# Interface review of a minibinder against a BrnT family toxin

The target was a BrnT family toxin from Eggerthellaceae.

Target sequence: MRFEYDQAKSKANLEKHGIDFEEGQRLWGDRNYIQFLVRCRGEERHGILARYGGAVWLAVITYRGSRTRIISIRKATAKEVSIYDKANNR

Starting binder sequence: NNDLEERLKLAMDVPGDVDDEDPALWSRFVIAPFAVREALLDILEAGEELERTGSEEARRRYEEAIRNLRELIERIKREFRERGYEIEFDIQV

All structures and binding effects described here were predicted by computation, and none was measured.

## The helix 2 face and strand 1

The binder mutation W26Y, in helix 2, was predicted to diminish binding greatly relative to the starting design, the first baseline. Tryptophan had lain against target V38, R45, H46, G47 and V60, whereas the mutant could not be placed reliably. Tyrosine's smaller ring probably could not fill that broad surface.

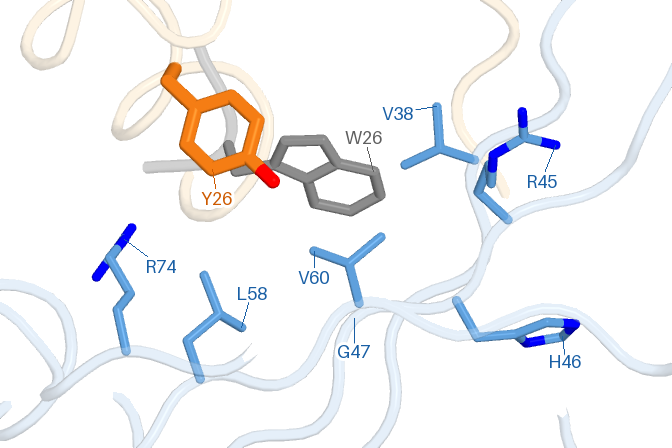
W26Y overlaid on the earlier pose near target V38, R45, H46, G47 and V60, with the old side chain gray, the new one orange and target residues blue. The close-ups each come from a single predicted structure, whose polar contacts are dashed; the discussion ignores those that don't recur across predictions.

D13N, in binder strand 1, improved predicted binding and became the baseline. Asparagine still rested against target R39 but gave up the aspartate's salt bridge, and binder V14 lost a backbone hydrogen bond to target R41. These losses did not explain the gain.

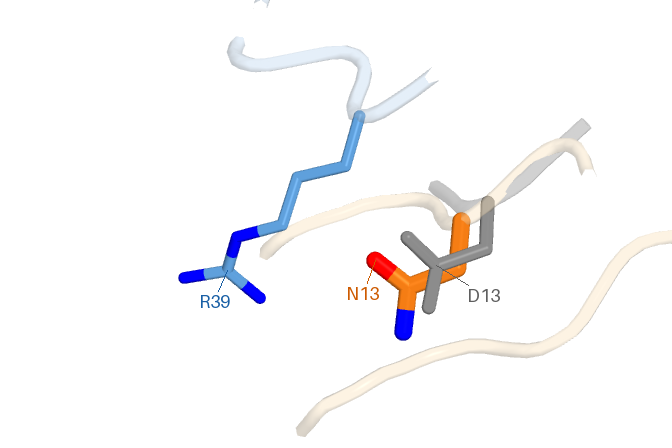
D13N beside target R39.

With V30I, in helix 2, predicted binding was reduced. Isoleucine kept valine's contacts with target F36, L58 and I83 and also reached G47, while binder strand 1 gained hydrogen bonds. The added contacts offered no clear reason for the decline.

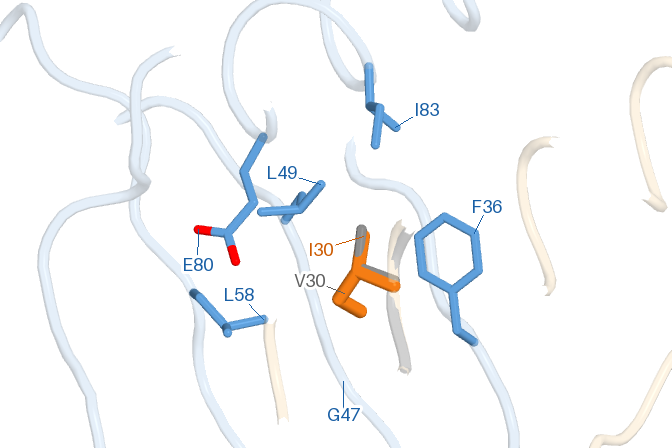
V30I among target F36, G47, L58 and I83.

L41F, farther along helix 2, left predicted binding essentially unchanged and was not kept. Both side chains leaned on target R90, suggesting that an aromatic ring offered little that leucine did not already supply.

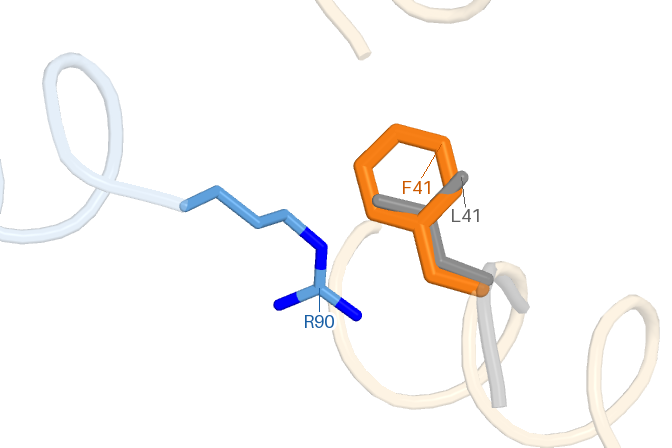
L41F next to target R90.

F29M+V30Y+D90Y was predicted to diminish binding sharply. The binder shifted, with M29 meeting target C40 instead of V38, and Y30 leaving target F36 and I83 for V38, R45 and V60. In strand 2, Y90 lost the salt bridge to target R39. Tyrosine may have been too bulky at position 30, but its effect was not isolated.

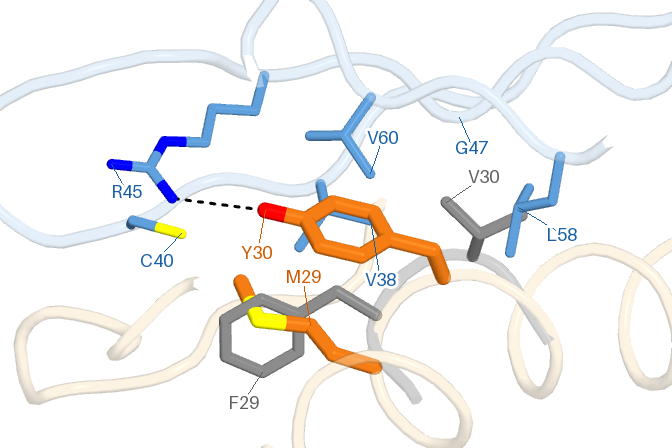
V30Y and F29M near target V38, C40, R45 and V60, with the old binder overlaid on the new pose.

Predicted binding also fell steeply with E5W+N13E+S27K. In helix 2, lysine replaced serine's hydrogen bond to target E80 with a contact to T77, and binder P23 lost its backbone hydrogen bond to target R74. E13 restored the salt bridge to target R39, while W5 in helix 1 only grazed target Q35. A poorer seating of helix 2 was one plausible cause.

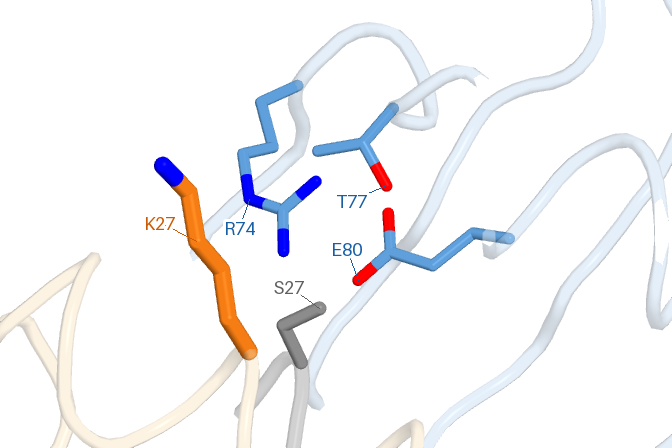
S27K with target R74, T77 and E80.

## The loop and the segments flanking it

E21G, in the loop between strand 1 and helix 2, reduced predicted binding. Glutamate had formed a salt bridge with target K9, and glycine made no lasting contact. Losing that charge pair, perhaps along with some loop rigidity, probably accounted for the cost.

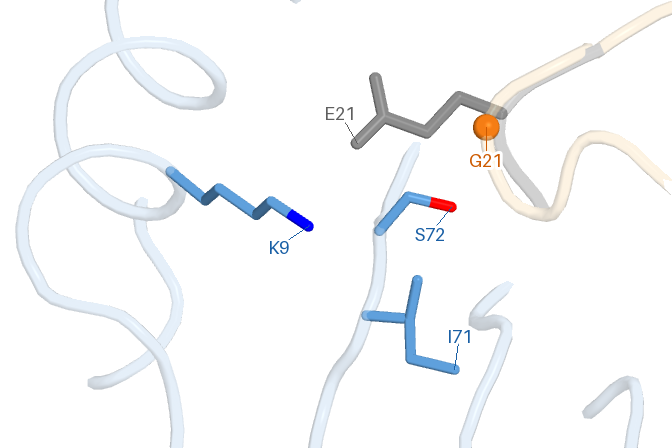
E21G near target K9, I71 and S72.

For A11Q+D17Q+W26Y, predicted binding was greatly reduced, and no dependable pose emerged. In the baseline, A11 had sat against target L37, loop residue D17 had brushed target R41, and W26 had covered the surface around target V38 and V60. W26Y had been similarly damaging alone, so it may have sufficed here.

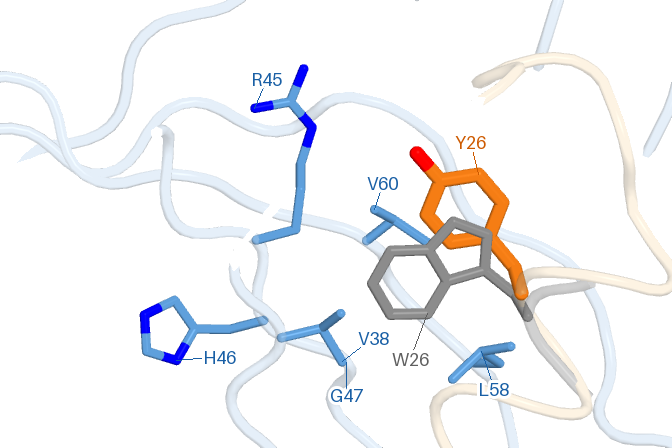
W26Y amid target V38, R45, H46, G47 and V60.

A11L+S27T+F29N brought a large drop in predicted binding. This mutant also lacked a reliable placement, whereas the original residues had engaged target L37, E80 and V38, respectively. Polar asparagine would be a poor substitute for phenylalanine against a valine, though any of the mutations could have contributed.

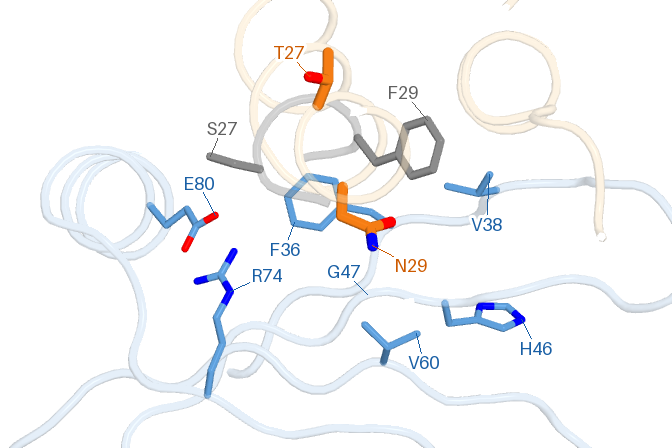
S27T and F29N overlaid on the earlier pose near target F36, V38, R74 and E80.

The mutant D17P+D42P+E45R was predicted to diminish binding. Loop position 17 remained in glancing contact with target R41, but positions 42 and 45 in helix 2 both lost salt bridges to target R90. Proline tends to disrupt helices and arginine would repel R90, making these the likelier causes.

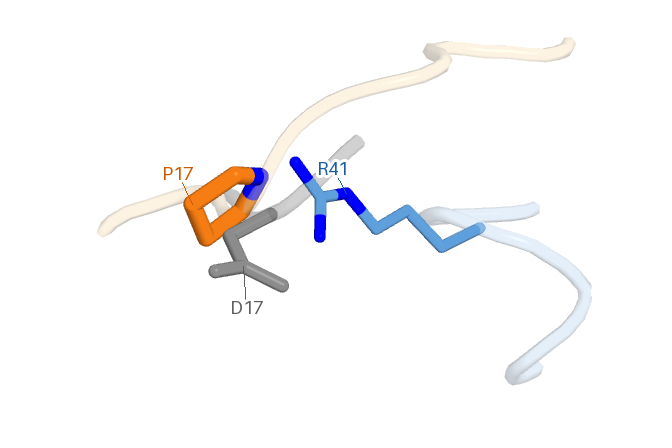
D17P beside target R41.

M12I+P23Q+W26M markedly reduced predicted binding. I12 preserved the backbone pairing with target L37 and R39. Q23 still touched target R74 but lost the backbone hydrogen bond to it, and M26 retained only target V60 from the tryptophan's footprint. This fitted a need for a large ring at position 26, without isolating that mutation.

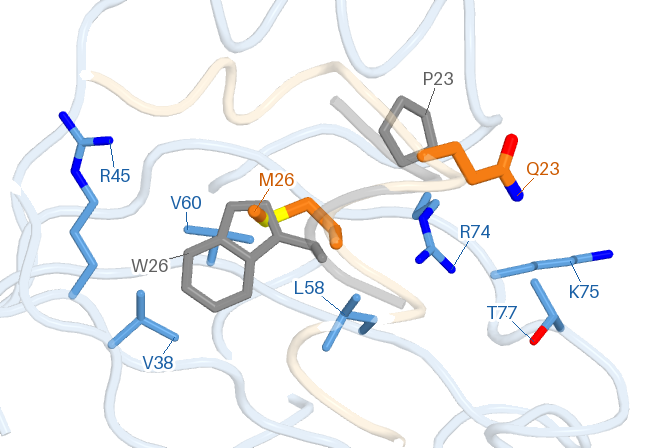
W26M and P23Q with target V38, R45, V60 and R74.

## Along helix 2 and into helix 3

Predicted binding declined with L41D. Aspartate lost leucine's contact with target R90 and formed no salt bridge in its place. Binder A11 and M12 also let go of target L37, while binder N2 and L4 paired with the backbone of target Q35. Since phenylalanine had been tolerated, position 41 seemed to need a hydrophobic side chain, possibly to support the binder's fold.

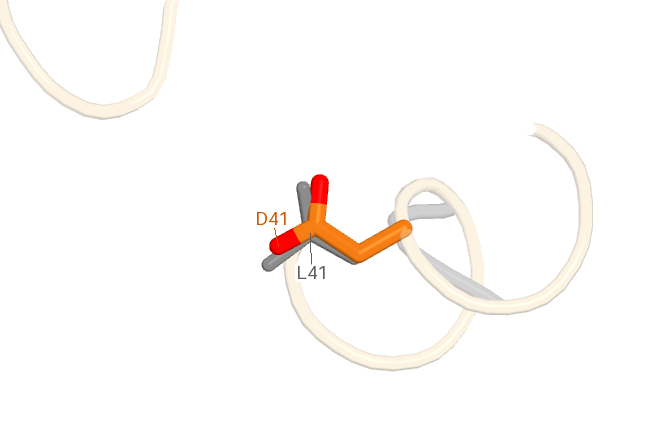
L41D with the old binder overlaid on the new pose and no target residue near enough to draw.

P33Q was predicted to boost binding, and it joined D13N in the baseline. Glutamine kept the contact with target F36 and added a hydrogen bond to the backbone of target L37, while binder N13 gained one to target R39. The benefit could have come from these bonds, from removing a proline within helix 2, or from both.

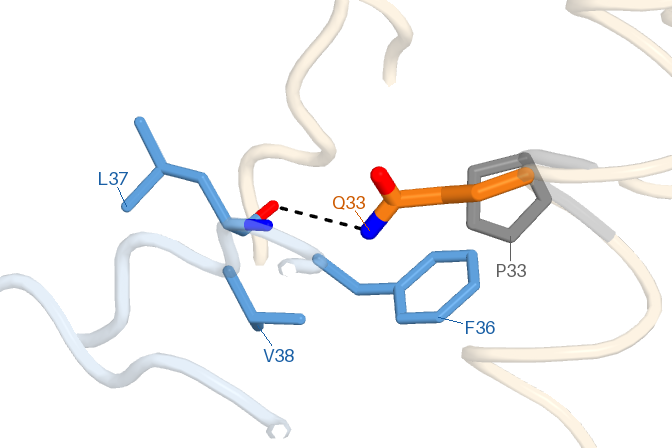
P33Q alongside target F36, L37 and V38.

E82R, in helix 3, cut predicted binding severely. Neither glutamate nor arginine made persistent contact with the target, so the interface did not explain the result. Reversing the charge may have disturbed the binder itself or its attraction to this basic site.

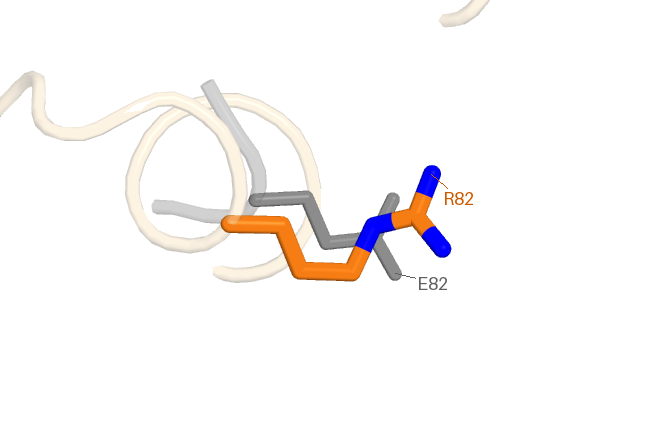
E82R with the old binder superposed on the new pose and no target residue within drawing range.

V30I, retried on the baseline that now carried Q33, had no appreciable effect on predicted binding and was not adopted. Isoleucine added target L58 and E80 to valine's contacts with F36 and I83, while binder I31 lost touch with target I83. The cost of the extra bulk apparently depended on the surrounding sequence, but neither background favored it.

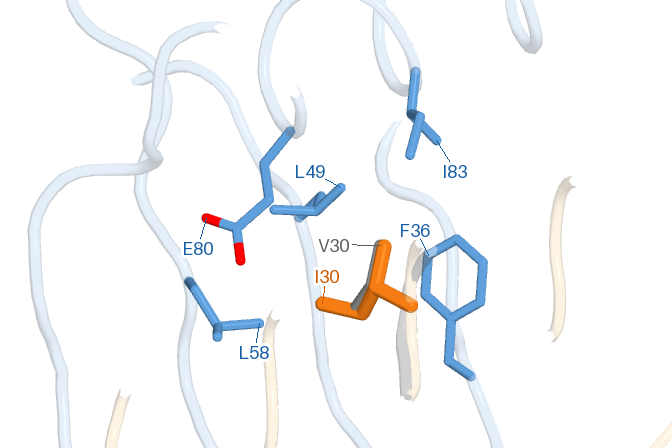
V30I surrounded by target F36, L49, L58, E80 and I83.

## The two ends of the loop

P15K+P23E+Q33L improved predicted binding and became the baseline. Near the start of helix 2, E23 kept proline's contact and backbone hydrogen bond with target R74, adding a salt bridge to target K16 and a hydrogen bond to H17. K15 lost a marginal contact with target R41. L33 stayed against target F36 without glutamine's hydrogen bond, suggesting that bond was dispensable, and binder F34 now met F36 too. Binder L41 and D42 also engaged target R90. E23 offered the most direct explanation, although the mutations were only tested together.

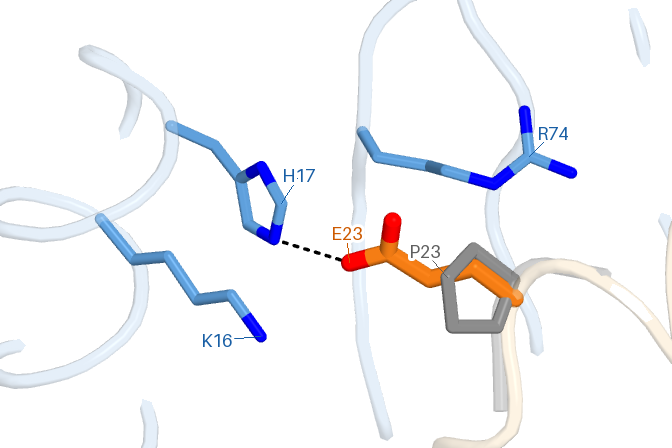
P23E with target K16, H17 and R74.

V14E, in strand 1, was predicted to diminish binding substantially. Glutamate lost valine's backbone pairing with target R39 and only skimmed R41. Binder L10 replaced M12 as the backbone partner of target L37, suggesting that the strand had slipped out of register without the strand-favoring valine.

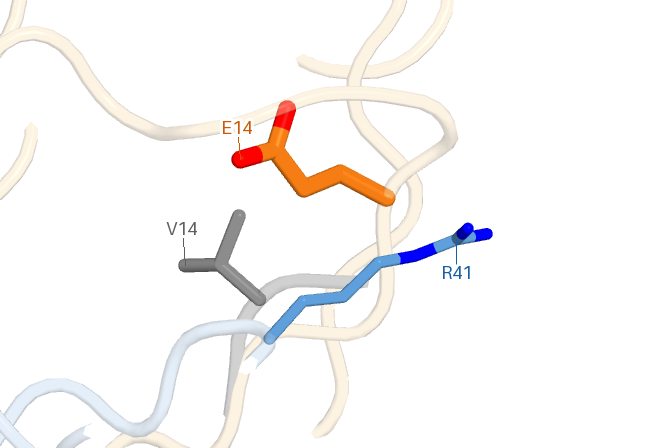
V14E near target R41, with the old binder overlaid on the new pose.

## The interface as a whole

The best design carried D13N+P15K+P23E+P33L. Its predicted binding was greatly improved over the start, and its interface was modelled with confidence.

Final binder sequence: NNDLEERLKLAMNVKGDVDDEDEALWSRFVIALFAVREALLDILEAGEELERTGSEEARRRYEEAIRNLRELIERIKREFRERGYEIEFDIQV

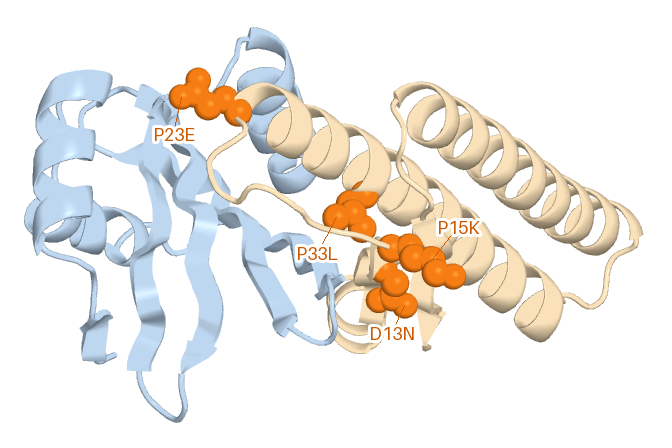
The final complex, with the target pale blue, the binder pale orange and side chains that differ from the start as orange spheres.

The predictions favored a hydrophobic face on binder helix 2, anchored by tryptophan at position 26, where every mutant with a replacement fared far worse. Around it, F29 covered target V38, while a compact V30 joined I31, L33 and F34 over the patch containing target F36 and I83. Designs with glutamine or leucine at 33 outperformed their proline-bearing predecessors, and position 41 preferred a hydrophobic residue. In strand 1, M12 and V14 paired with the backbone of target L37 and R39, and neutral asparagine was preferred to aspartate at 13.

At the rim, the favored design met basic target residues with acidic side chains: binder D17 with R41, D20 with R45, E21 with K9, E23 with K16, D90 with R39, and E38, D42 and E45 with R90. A small, polar S27 bonded to target E80. The predictions argued against shrinking W26, enlarging V30, placing an acid at 14 or 41, removing the E21 side chain, or reversing the charge of E82, even though it made no lasting contact with the target.